# Exploring a nanobody against a cupin domain protein

The target is a cupin domain protein from Rhodobacterales.

Target sequence: MNYAKIYSDPNGVSHFRDVEVSFSPSDFASKTNPVLKSVFLSSDAGFVSVPSGWDSGWHNSPGDGFAILLQGSVEIEVGDGQVRRFSSGEVWRSTDVAGRGHVSRVVSEEDALIYMTIITNPENKT

Starting nanobody, numbered sequentially along the chain: QVKLQQSGGGLVQPGGSLRLSCAASESIESFVNLGWYRQAPGNQRELVATIPSLEEISYADSVKGRFTISRDNAKNTVYLQMNNLEPGDTAVYYCNLKIALNILSAYDYWGQGTQVTVSS

Here is the predicted structure of the unmutated complex.
């Protein structure tokens, strides 16, 4: 499983990086056929519905967090000029809390439905 | 409402050092980002150094190796140690604290600004 990471370089220019999710075994319910987990602690989370044709303008992420696109299509432009389009089932993480930030645009005819989080701990701290 | 009170700064000769301080009126342990910015006359405010809550400390290329950002949680204070100062470092320096409100919004708090002048 991969997600796109939006991050700021030291000069405040945002970029994309592809990140592979690191899974570890859990003995929840079965020790011989374990589930795999990658766990983040969240301080806030919820569903967001964004109108078709919406354009955020340039902004910073309010915090380090994930966005899971459930419906629609979103195009994200970053400070180095790259643009990526996301479809249902795709995930990005925004860490550009300072610097130029990014632009998000709903490019589908339907509204975008997104589950969003603000995380407080890196993957390996619990 | 968090208030940021800056101190330090002043006039220094090239090659000199200064330490800037930024004291918060409340705890800074729940930050999203701590940072120092600077603005010279006629220029836009530029990023100097940051401590993101979940990422590595970072420095603008123009100050890397000369400036060090740090913090003291017990004193709710952020510091900028500036060594080997150059005339190009002359600016008003601002500290910034970002705190997330929810998944869609955050607050940015700014210090009042501190003048740093490096004589040429």
């Amino acid at each position: 499983m991969n997600y796109a990471k939006i991050y700021s370089d030291p000069n405040g220019v945002s970029h994309f990086r592809d990140v592979e999710v690191s899974f570890s075994p859990s003995d929840f319910a079965s020790k011989t056929n374990p589930v795999l987990k990658s766990v983040f602690l969240s301080s806030d989370a919820g569903f967001v519905s964004v109108p078709s044709g919406w354009d955020s303008g340039w902004h910073n992420s309010p915090g380090d967090g994930f966005a899971i696109l459930l419906q629609g299509s979103v195009e994200i432009e970053v400070g180095d000029g790259q643009v990526r389009r996301f479809s249902s089932g795709e995930v990005w993480r925004s860490t550009d809390v300072a610097g130029r930030g990014h632009v998000s645009r709903v490019v589908s005819e339907e509204d975008a439905l997104i589950y969003m989080t603000i995380i407080t701990n890196p993957e390996n701290k619990t | 409402q968090v208030k940021l009170q800056q101190s330090g700064g002043g006039l220094v000769q090239p090659g000199g050092s200064l330490r800037l301080s930024c004291a918060a009126s409340e705890s800074i342990e729940s930050f999203v980002n701590l940072g120092w910015y600077r603005q010279a006359p006629g220029n836009q405010r530029e990023l100097v150094a940051t401590i993101p809550s979940l990422e590595e400390i970072s420095y603008a290329d123009s100050v890397k190796g000369r400036f060090t950002i740090s913090r003291d949680n017990a004193k709710n204070t952020v510091y900028l140690q500036m060594n080997n100062l150059e005339p190009g470092d002359t600016a008003v320096y601002y500290c910034n604290l970002k705190i997330a409100l929810n998944i869609l919004s955050a607050y940015d708090y700014w210090g009042q600004g501190t003048q740093v002048t490096v004589s040429s």

All structures and binding effects here are inferred by computation, not observed.

## 1. E29R

Problem: How is predicted binding affected by E29R?

Solution: It isn't, really. Glu29 in CDR1 has no lasting partner. Arginine reaches the target's Asn124, while the binder's Ser58 slips off target Pro10. The starting design remains the template, the best design so far.

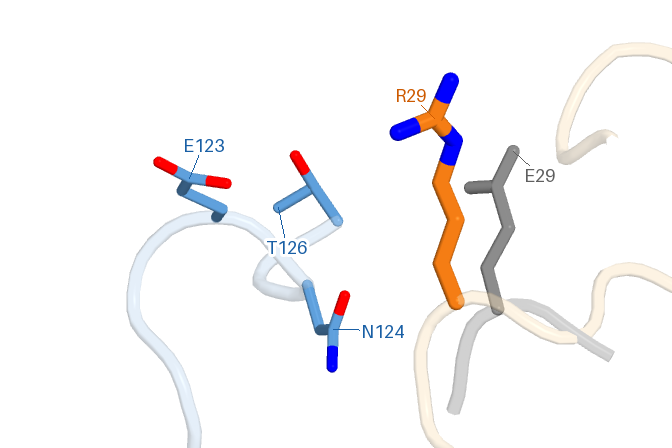
E29R near target Glu123, Asn124 and Thr126, with the old side chain gray, the new one orange and target residues blue. Only one of the repeated predictions is pictured each time, with dashes for its possible hydrogen bonds; the text counts only contacts that most of the models share.

## 2. K98E

Problem: How does K98E alter the modelled interaction?

Solution: It is greatly diminished. Lys98 in CDR3 rests against the target's Val97, and with glutamate no reliable complex emerges. A shorter, acidic side chain may be a poor neighbour for this hydrophobic residue.

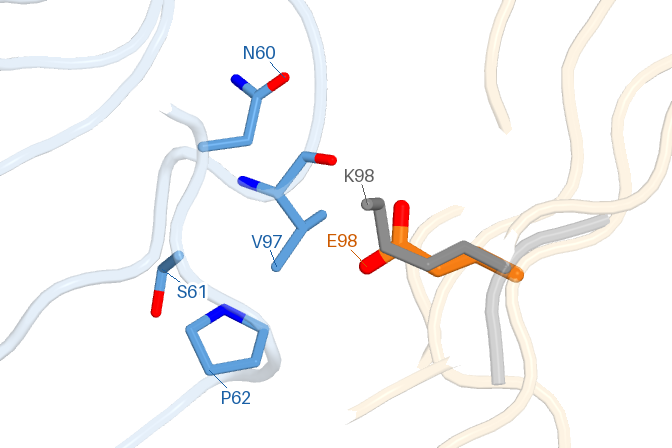
K98E laid onto the earlier pose, near target Asn60, Ser61, Pro62 and Val97.

## 3. L104A

Problem: Is the L104A variant predicted to bind more strongly than the template, or more weakly?

Solution: More weakly. Leu104 in CDR3 covers Val48 on a target strand, whereas alanine only grazes the target's Pro62. A methyl group is probably too short to bury the valine.

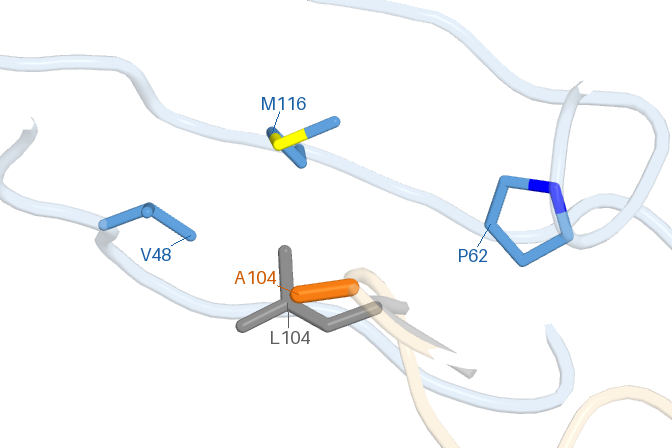
L104A near target Val48, Pro62 and Met116.

## 4. Y59L

Problem: Would Y59L be a gain or a loss for predicted binding?

Solution: A gain. Tyrosine and leucine at this CDR2 position both just brush the target's Pro10, and the binder's Ser58 loses its packing there, so the contacts don't explain the improvement. Y59L joins the template.

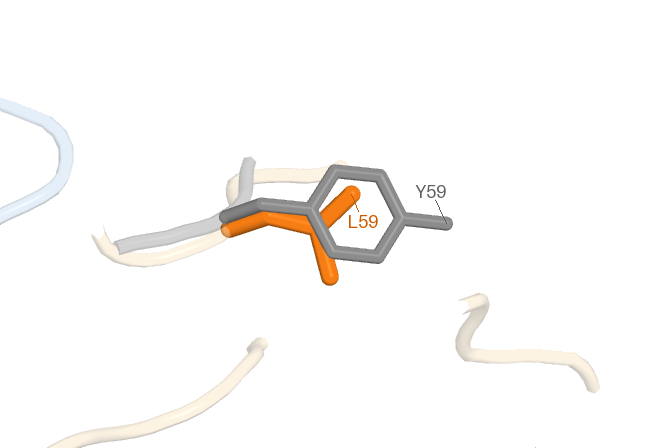
Y59L, with no target residue close enough to draw.

## 5. S58Q

Problem: How is computed binding affected by S58Q?

Solution: Hardly at all. Ser58 in CDR2 skims the target's Asp9 and Pro10. The longer glutamine leans on Pro10 and hydrogen-bonds to the target backbone at Ser8, but an exposed bond may do little more than replace one to water. The template keeps serine.

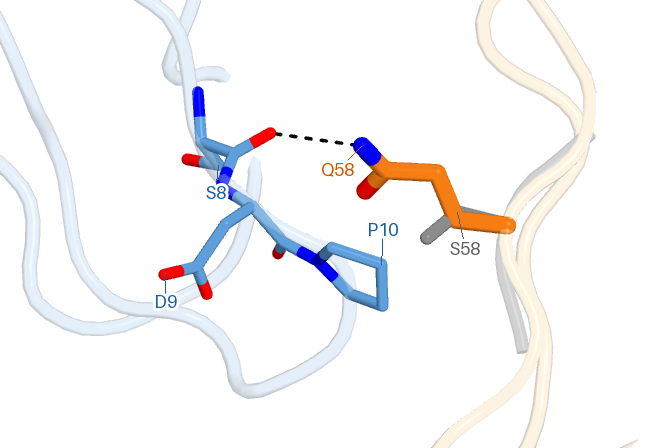
S58Q near target Ser8, Asp9 and Pro10.

## 6. E55K

Problem: What does E55K do to the predicted interaction?

Solution: It weakens it sharply. Glu55 in CDR2 forms salt bridges with the target's Lys5 and Arg93 and touches Thr95, despite the like charge of Asp64 nearby. Lysine holds none of these, probably repelled by the basic residues. The binder's Leu54 and Ile103 also shed contacts, though Leu104 picks up target Met116.

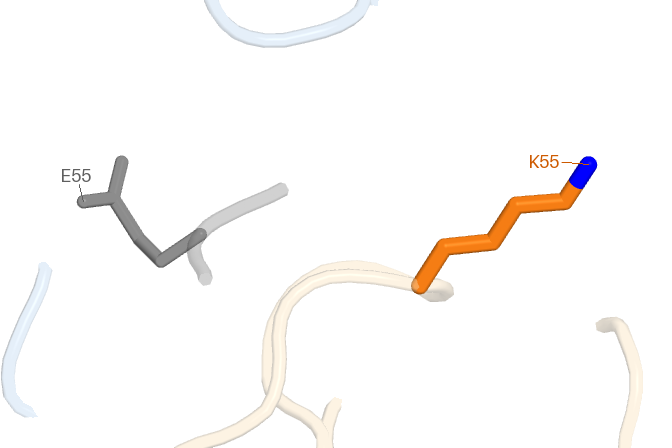
E55K with the old binder laid onto the new pose and no target residue close enough to draw.

## 7. L104P

Problem: Which better describes the modelled L104P variant: a stronger binder than the template, or a weaker one?

Solution: A much weaker one. Leucine's contact with the target's Val48 gives way to a complex that cannot be placed with confidence. Proline lacks leucine's reach, as alanine does, and may also distort CDR3 by constraining its backbone.

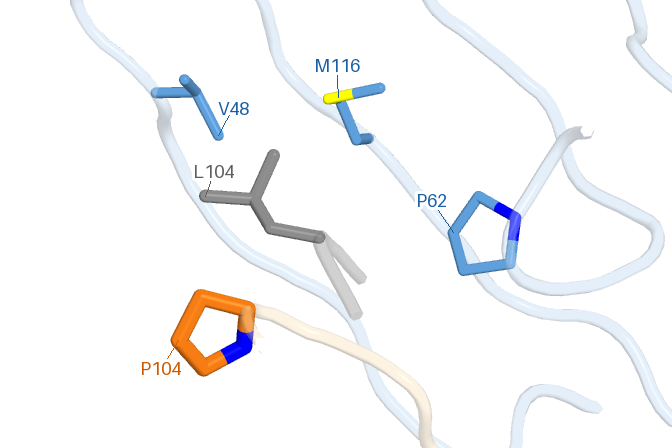
L104P laid onto the earlier pose, near target Val48, Pro62 and Met116.

## 8. S105A

Problem: Is S105A expected to be a gain or a loss for binding?

Solution: Neither one. Both side chains at this CDR3 position lie at the fringe of the target's Pro62, so the hydroxyl seems dispensable. The binder's Val32 loses touch with target Val97 at no evident cost. Serine stays.

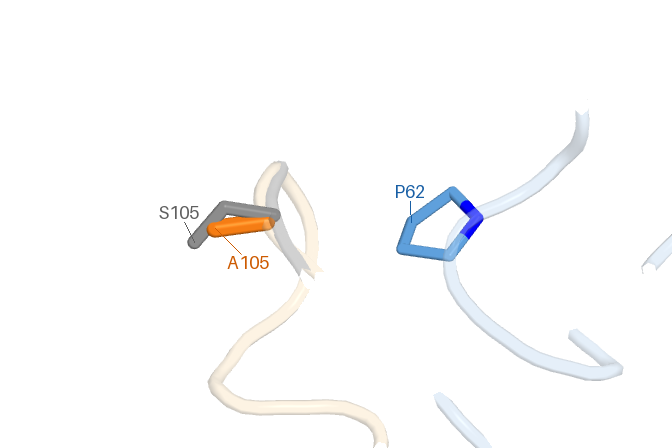
S105A beside target Pro62.

## 9. P52A+L59F+L104G

Problem: How is predicted binding affected by P52A+L59F+L104G?

Solution: Very negatively. In the template's CDR2, Pro52 has no stable partner and Leu59 only brushes the target's Pro10, while Leu104 in CDR3 covers target Val48. The candidate yields no trustworthy pose. Losing that leucine is a plausible cause, given the other results at 104, but the three effects cannot be separated.

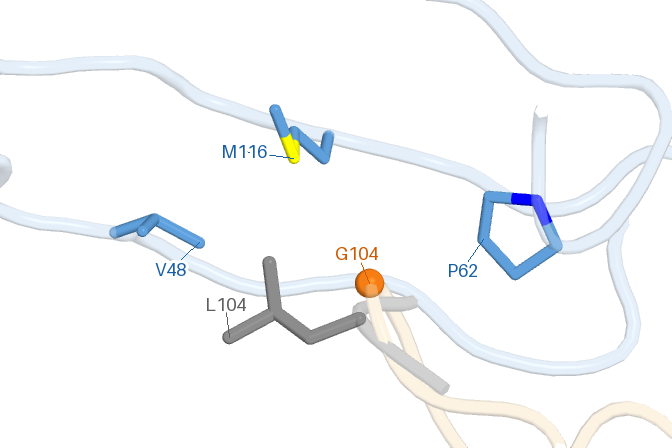
L104G near target Val48, Pro62 and Met116.

## 10. E55D

Problem: How does E55D alter the computed interaction?

Solution: It is diminished. Aspartate keeps the salt bridge to the target's Lys5 and hydrogen-bonds to Thr95, but no longer pairs with Arg93. The binder's Val32 also leaves target Val97. Keeping the charge costs less than reversing it, yet glutamate's extra methylene appears to matter in this template.

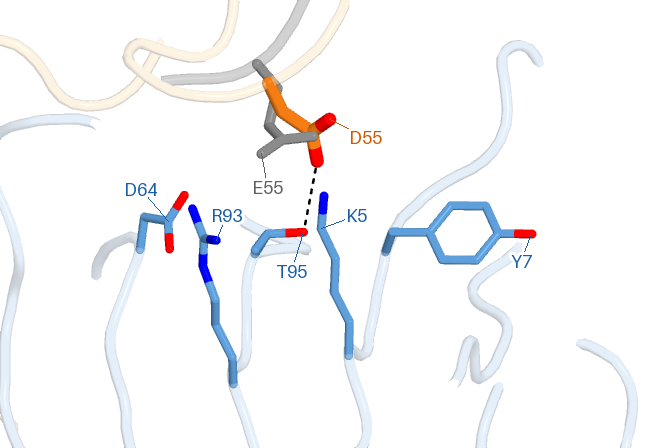
E55D among target Lys5, Tyr7, Asp64, Arg93 and Thr95.

## 11. L54F

Problem: Does the model make the L54F variant a stronger binder than the template, or a weaker one?

Solution: A stronger one. Leu54 in CDR2 lies against the target's Asp64 and Ile119 to Asn121. Phenylalanine keeps Asp64 but turns to Thr95 and Val97, where its broad ring may fit more snugly.

The binder's framework engages too: Tyr37 hydrogen-bonds to the backbone of target Gly99, and Leu47 meets target Gly12 and Ala98. Binder Glu55 gives up its bridge to target Arg93 but escapes Asp64, and binder Val32 leaves target Gly63. L54F is carried forward.

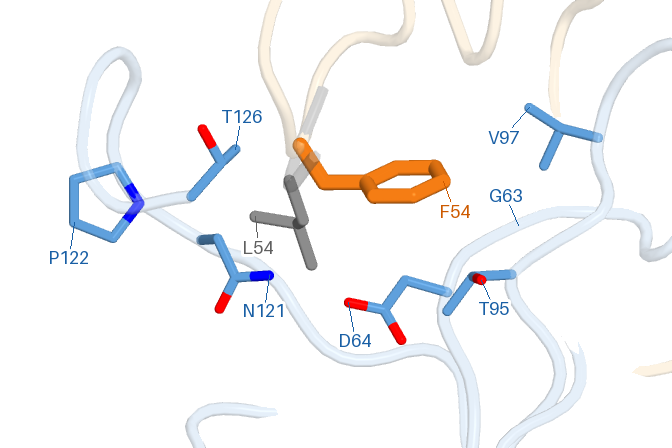
L54F near target Gly63, Asp64, Thr95, Val97 and Asn121.

## 12. E29R

Problem: On the Phe54 template, would E29R be a predicted gain or loss?

Solution: A large loss. Glu29 has no regular partner, while arginine reaches the target's Thr126. Binder Val32 regains target Gly63 and binder Ser53 makes a backbone hydrogen bond to target Asn121, but the framework loses its hold on target Gly12, Ala98 and Gly99. A substitution that was neutral earlier may now favor a less good seating.

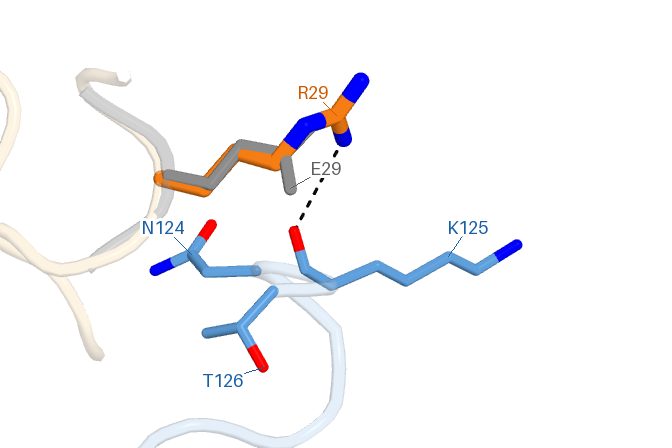
E29R with the old binder laid onto the new pose, near target Asn124, Lys125 and Thr126.

## 13. D108H

Problem: How is modelled binding affected by D108H?

Solution: Very negatively. Neither residue at this CDR3 position holds on to the target, so the effect looks indirect. The binder's Glu55, Ser58 and Lys98 gain contacts with target Thr95, Pro10 and Ser61 respectively. These apparently cannot make up for Tyr37 and Leu47 in the framework losing target Gly99, Gly12 and Ala98.

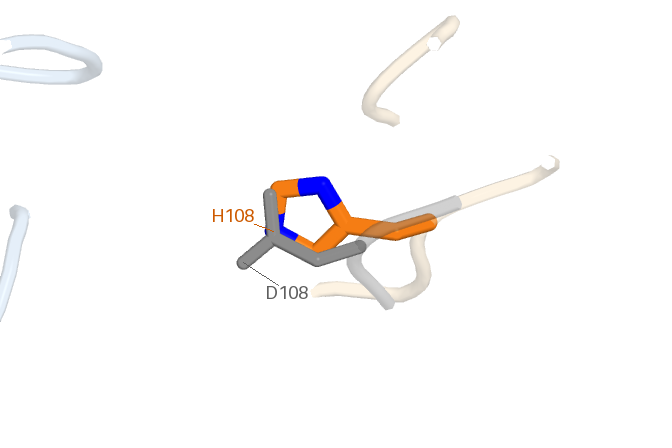
D108H, with no target residue close enough to draw.

## 14. L59Y+K98L+D108H

Problem: How does L59Y+K98L+D108H alter the predicted interaction?

Solution: It is enhanced. The restored Tyr59 still only skims the target's Pro10. Leu98 keeps lysine's contact with target Val97, without the charge, and His108 now nestles against target Asn60 and hydrogen-bonds to it. The binder's Phe54 and Ala100 add contacts with target Gly63 and Pro62 respectively.

Since D108H fares badly alone, context matters. Perhaps an uncharged residue at 98 lets the histidine settle, but no candidate isolates that. All three substitutions enter the template.

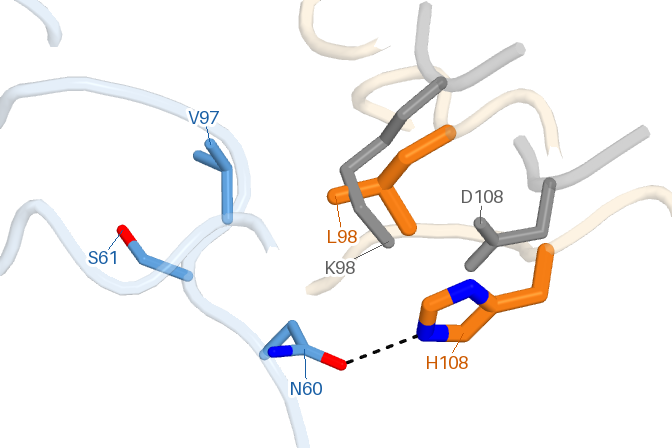
K98L and D108H near target Asn60, Ser61 and Val97.

## 15. E56D+L98K+A100P

Problem: Is the E56D+L98K+A100P variant expected to bind more strongly than the template, or more weakly?

Solution: Far more weakly. Position 56 in CDR2 has no lasting contact either way. In CDR3, Lys98 trades leucine's packing against the target's Val97 for contact with Pro62 and hydrogen bonds to the backbone of Ser61 and Val97. Pro100 keeps alanine's contact with target Pro62 and adds Ile118.

The pose shifts, CDR2 gains contacts with target Pro10 and Thr95, and the binder's Val32, Tyr37 and Leu47 lose target Pro62, Gly99 and Asn11 respectively. Pairing Lys98 with His108 again coincides with a poor result, though the other substitutions may share the blame.

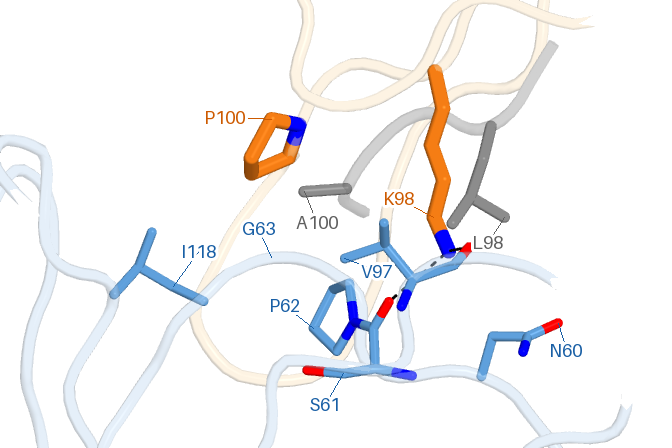
L98K and A100P near target Ser61, Pro62, Val97 and Ile118.

## 16. I103N

Problem: Would I103N be a gain or a loss for computed binding?

Solution: Neither. Ile103 in CDR3 lies across the target's strands at Asp44, Ala45, Gly46 and Met116. Asparagine hydrogen-bonds to the backbone of Asp44 and Met116 and touches both, along with Ile118, while binder Val32 regains target Gly63. The polar bonds seem to offset the lost hydrophobic surface. The template keeps isoleucine.

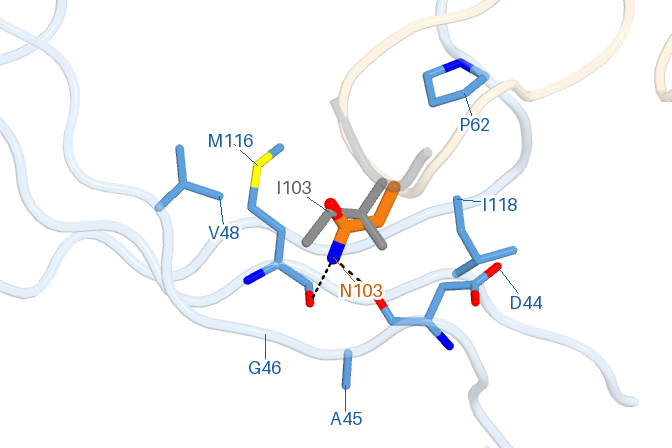
I103N near target Asp44, Ala45, Gly46, Met116 and Ile118.

## 17. F54Y+N102R+I103L

Problem: How is predicted binding affected by F54Y+N102R+I103L?

Solution: Negatively. Tyr54 abandons phenylalanine's site on the target's Gly63, Asp64, Thr95 and Val97 for Asn121 and Pro122. In CDR3, Arg102 forms a salt bridge with target Asp44, which asparagine only grazed. Leu103 makes a backbone hydrogen bond to Asp44 but lacks isoleucine's packing, and binder Leu104 loses target Val48. The lost packing probably outweighs the new polar bonds, though no single substitution can be blamed.

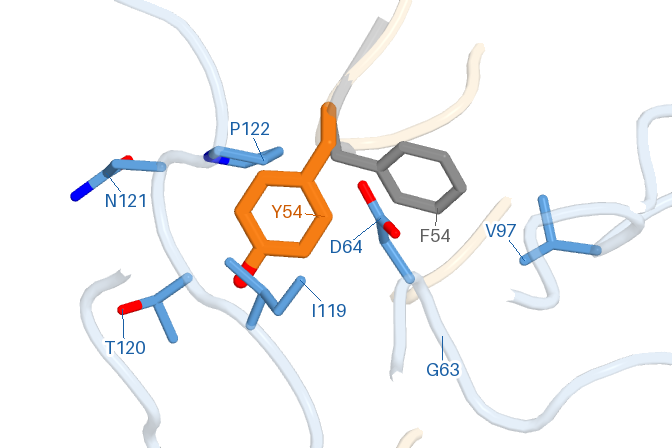
F54Y near target Gly63, Asp64, Val97, Asn121 and Pro122.

## What this target wants

The best design is candidate 14, which differs from the start by L54F+K98L+D108H. It is predicted to bind far better, through a confidently modelled interface.

Final sequence: QVKLQQSGGGLVQPGGSLRLSCAASESIESFVNLGWYRQAPGNQRELVATIPSFEEISYADSVKGRFTISRDNAKNTVYLQMNNLEPGDTAVYYCNLLIALNILSAYHYWGQGTQVTVSS

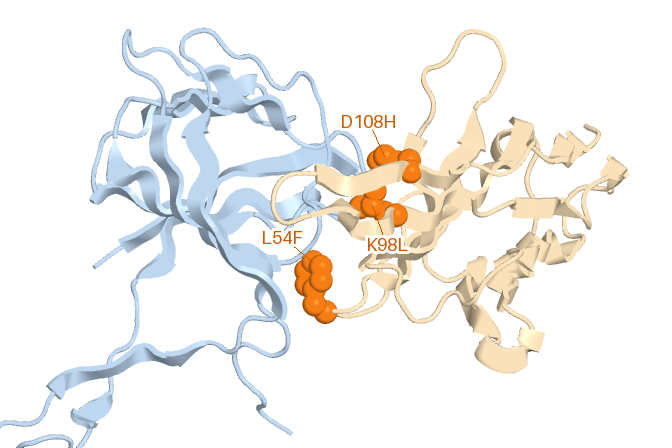
The final complex, with the target pale blue, the binder pale orange and side chains that differ from the start as orange spheres.

The predictions favor hydrophobic cover for the target's loops and adjoining strands. Binder position 54 suits phenylalanine, against target Gly63, Asp64, Thr95 and Val97. Position 104 needs leucine's reach to target Val48 and Met116, while 103 accepts either isoleucine or a hydrogen-bonding asparagine. Leu98 on target Val97 and His108 on target Asn60 are supported as a set with Tyr59, so they are best kept together.

Around these, the binder's Val32, Ala100 and Ala106 surround target Pro62, and its Asn33 meets target Val97. In the framework, Asp61 hydrogen-bonds to target Asn11, Tyr37 bonds to the backbone of target Gly99, and Leu47 covers target Asn11, Gly12 and Ala98. Glutamate is the preferred residue of those tried at binder position 55, although its salt bridges do not feature in the final interface.

The predictions argue against lysine or aspartate at 55, glutamate at 98, small residues or proline at 104, His108 on its own, and Arg29 alongside Phe54. Above all, they discourage buying new hydrogen bonds or salt bridges at the expense of hydrophobic packing or the framework's grip.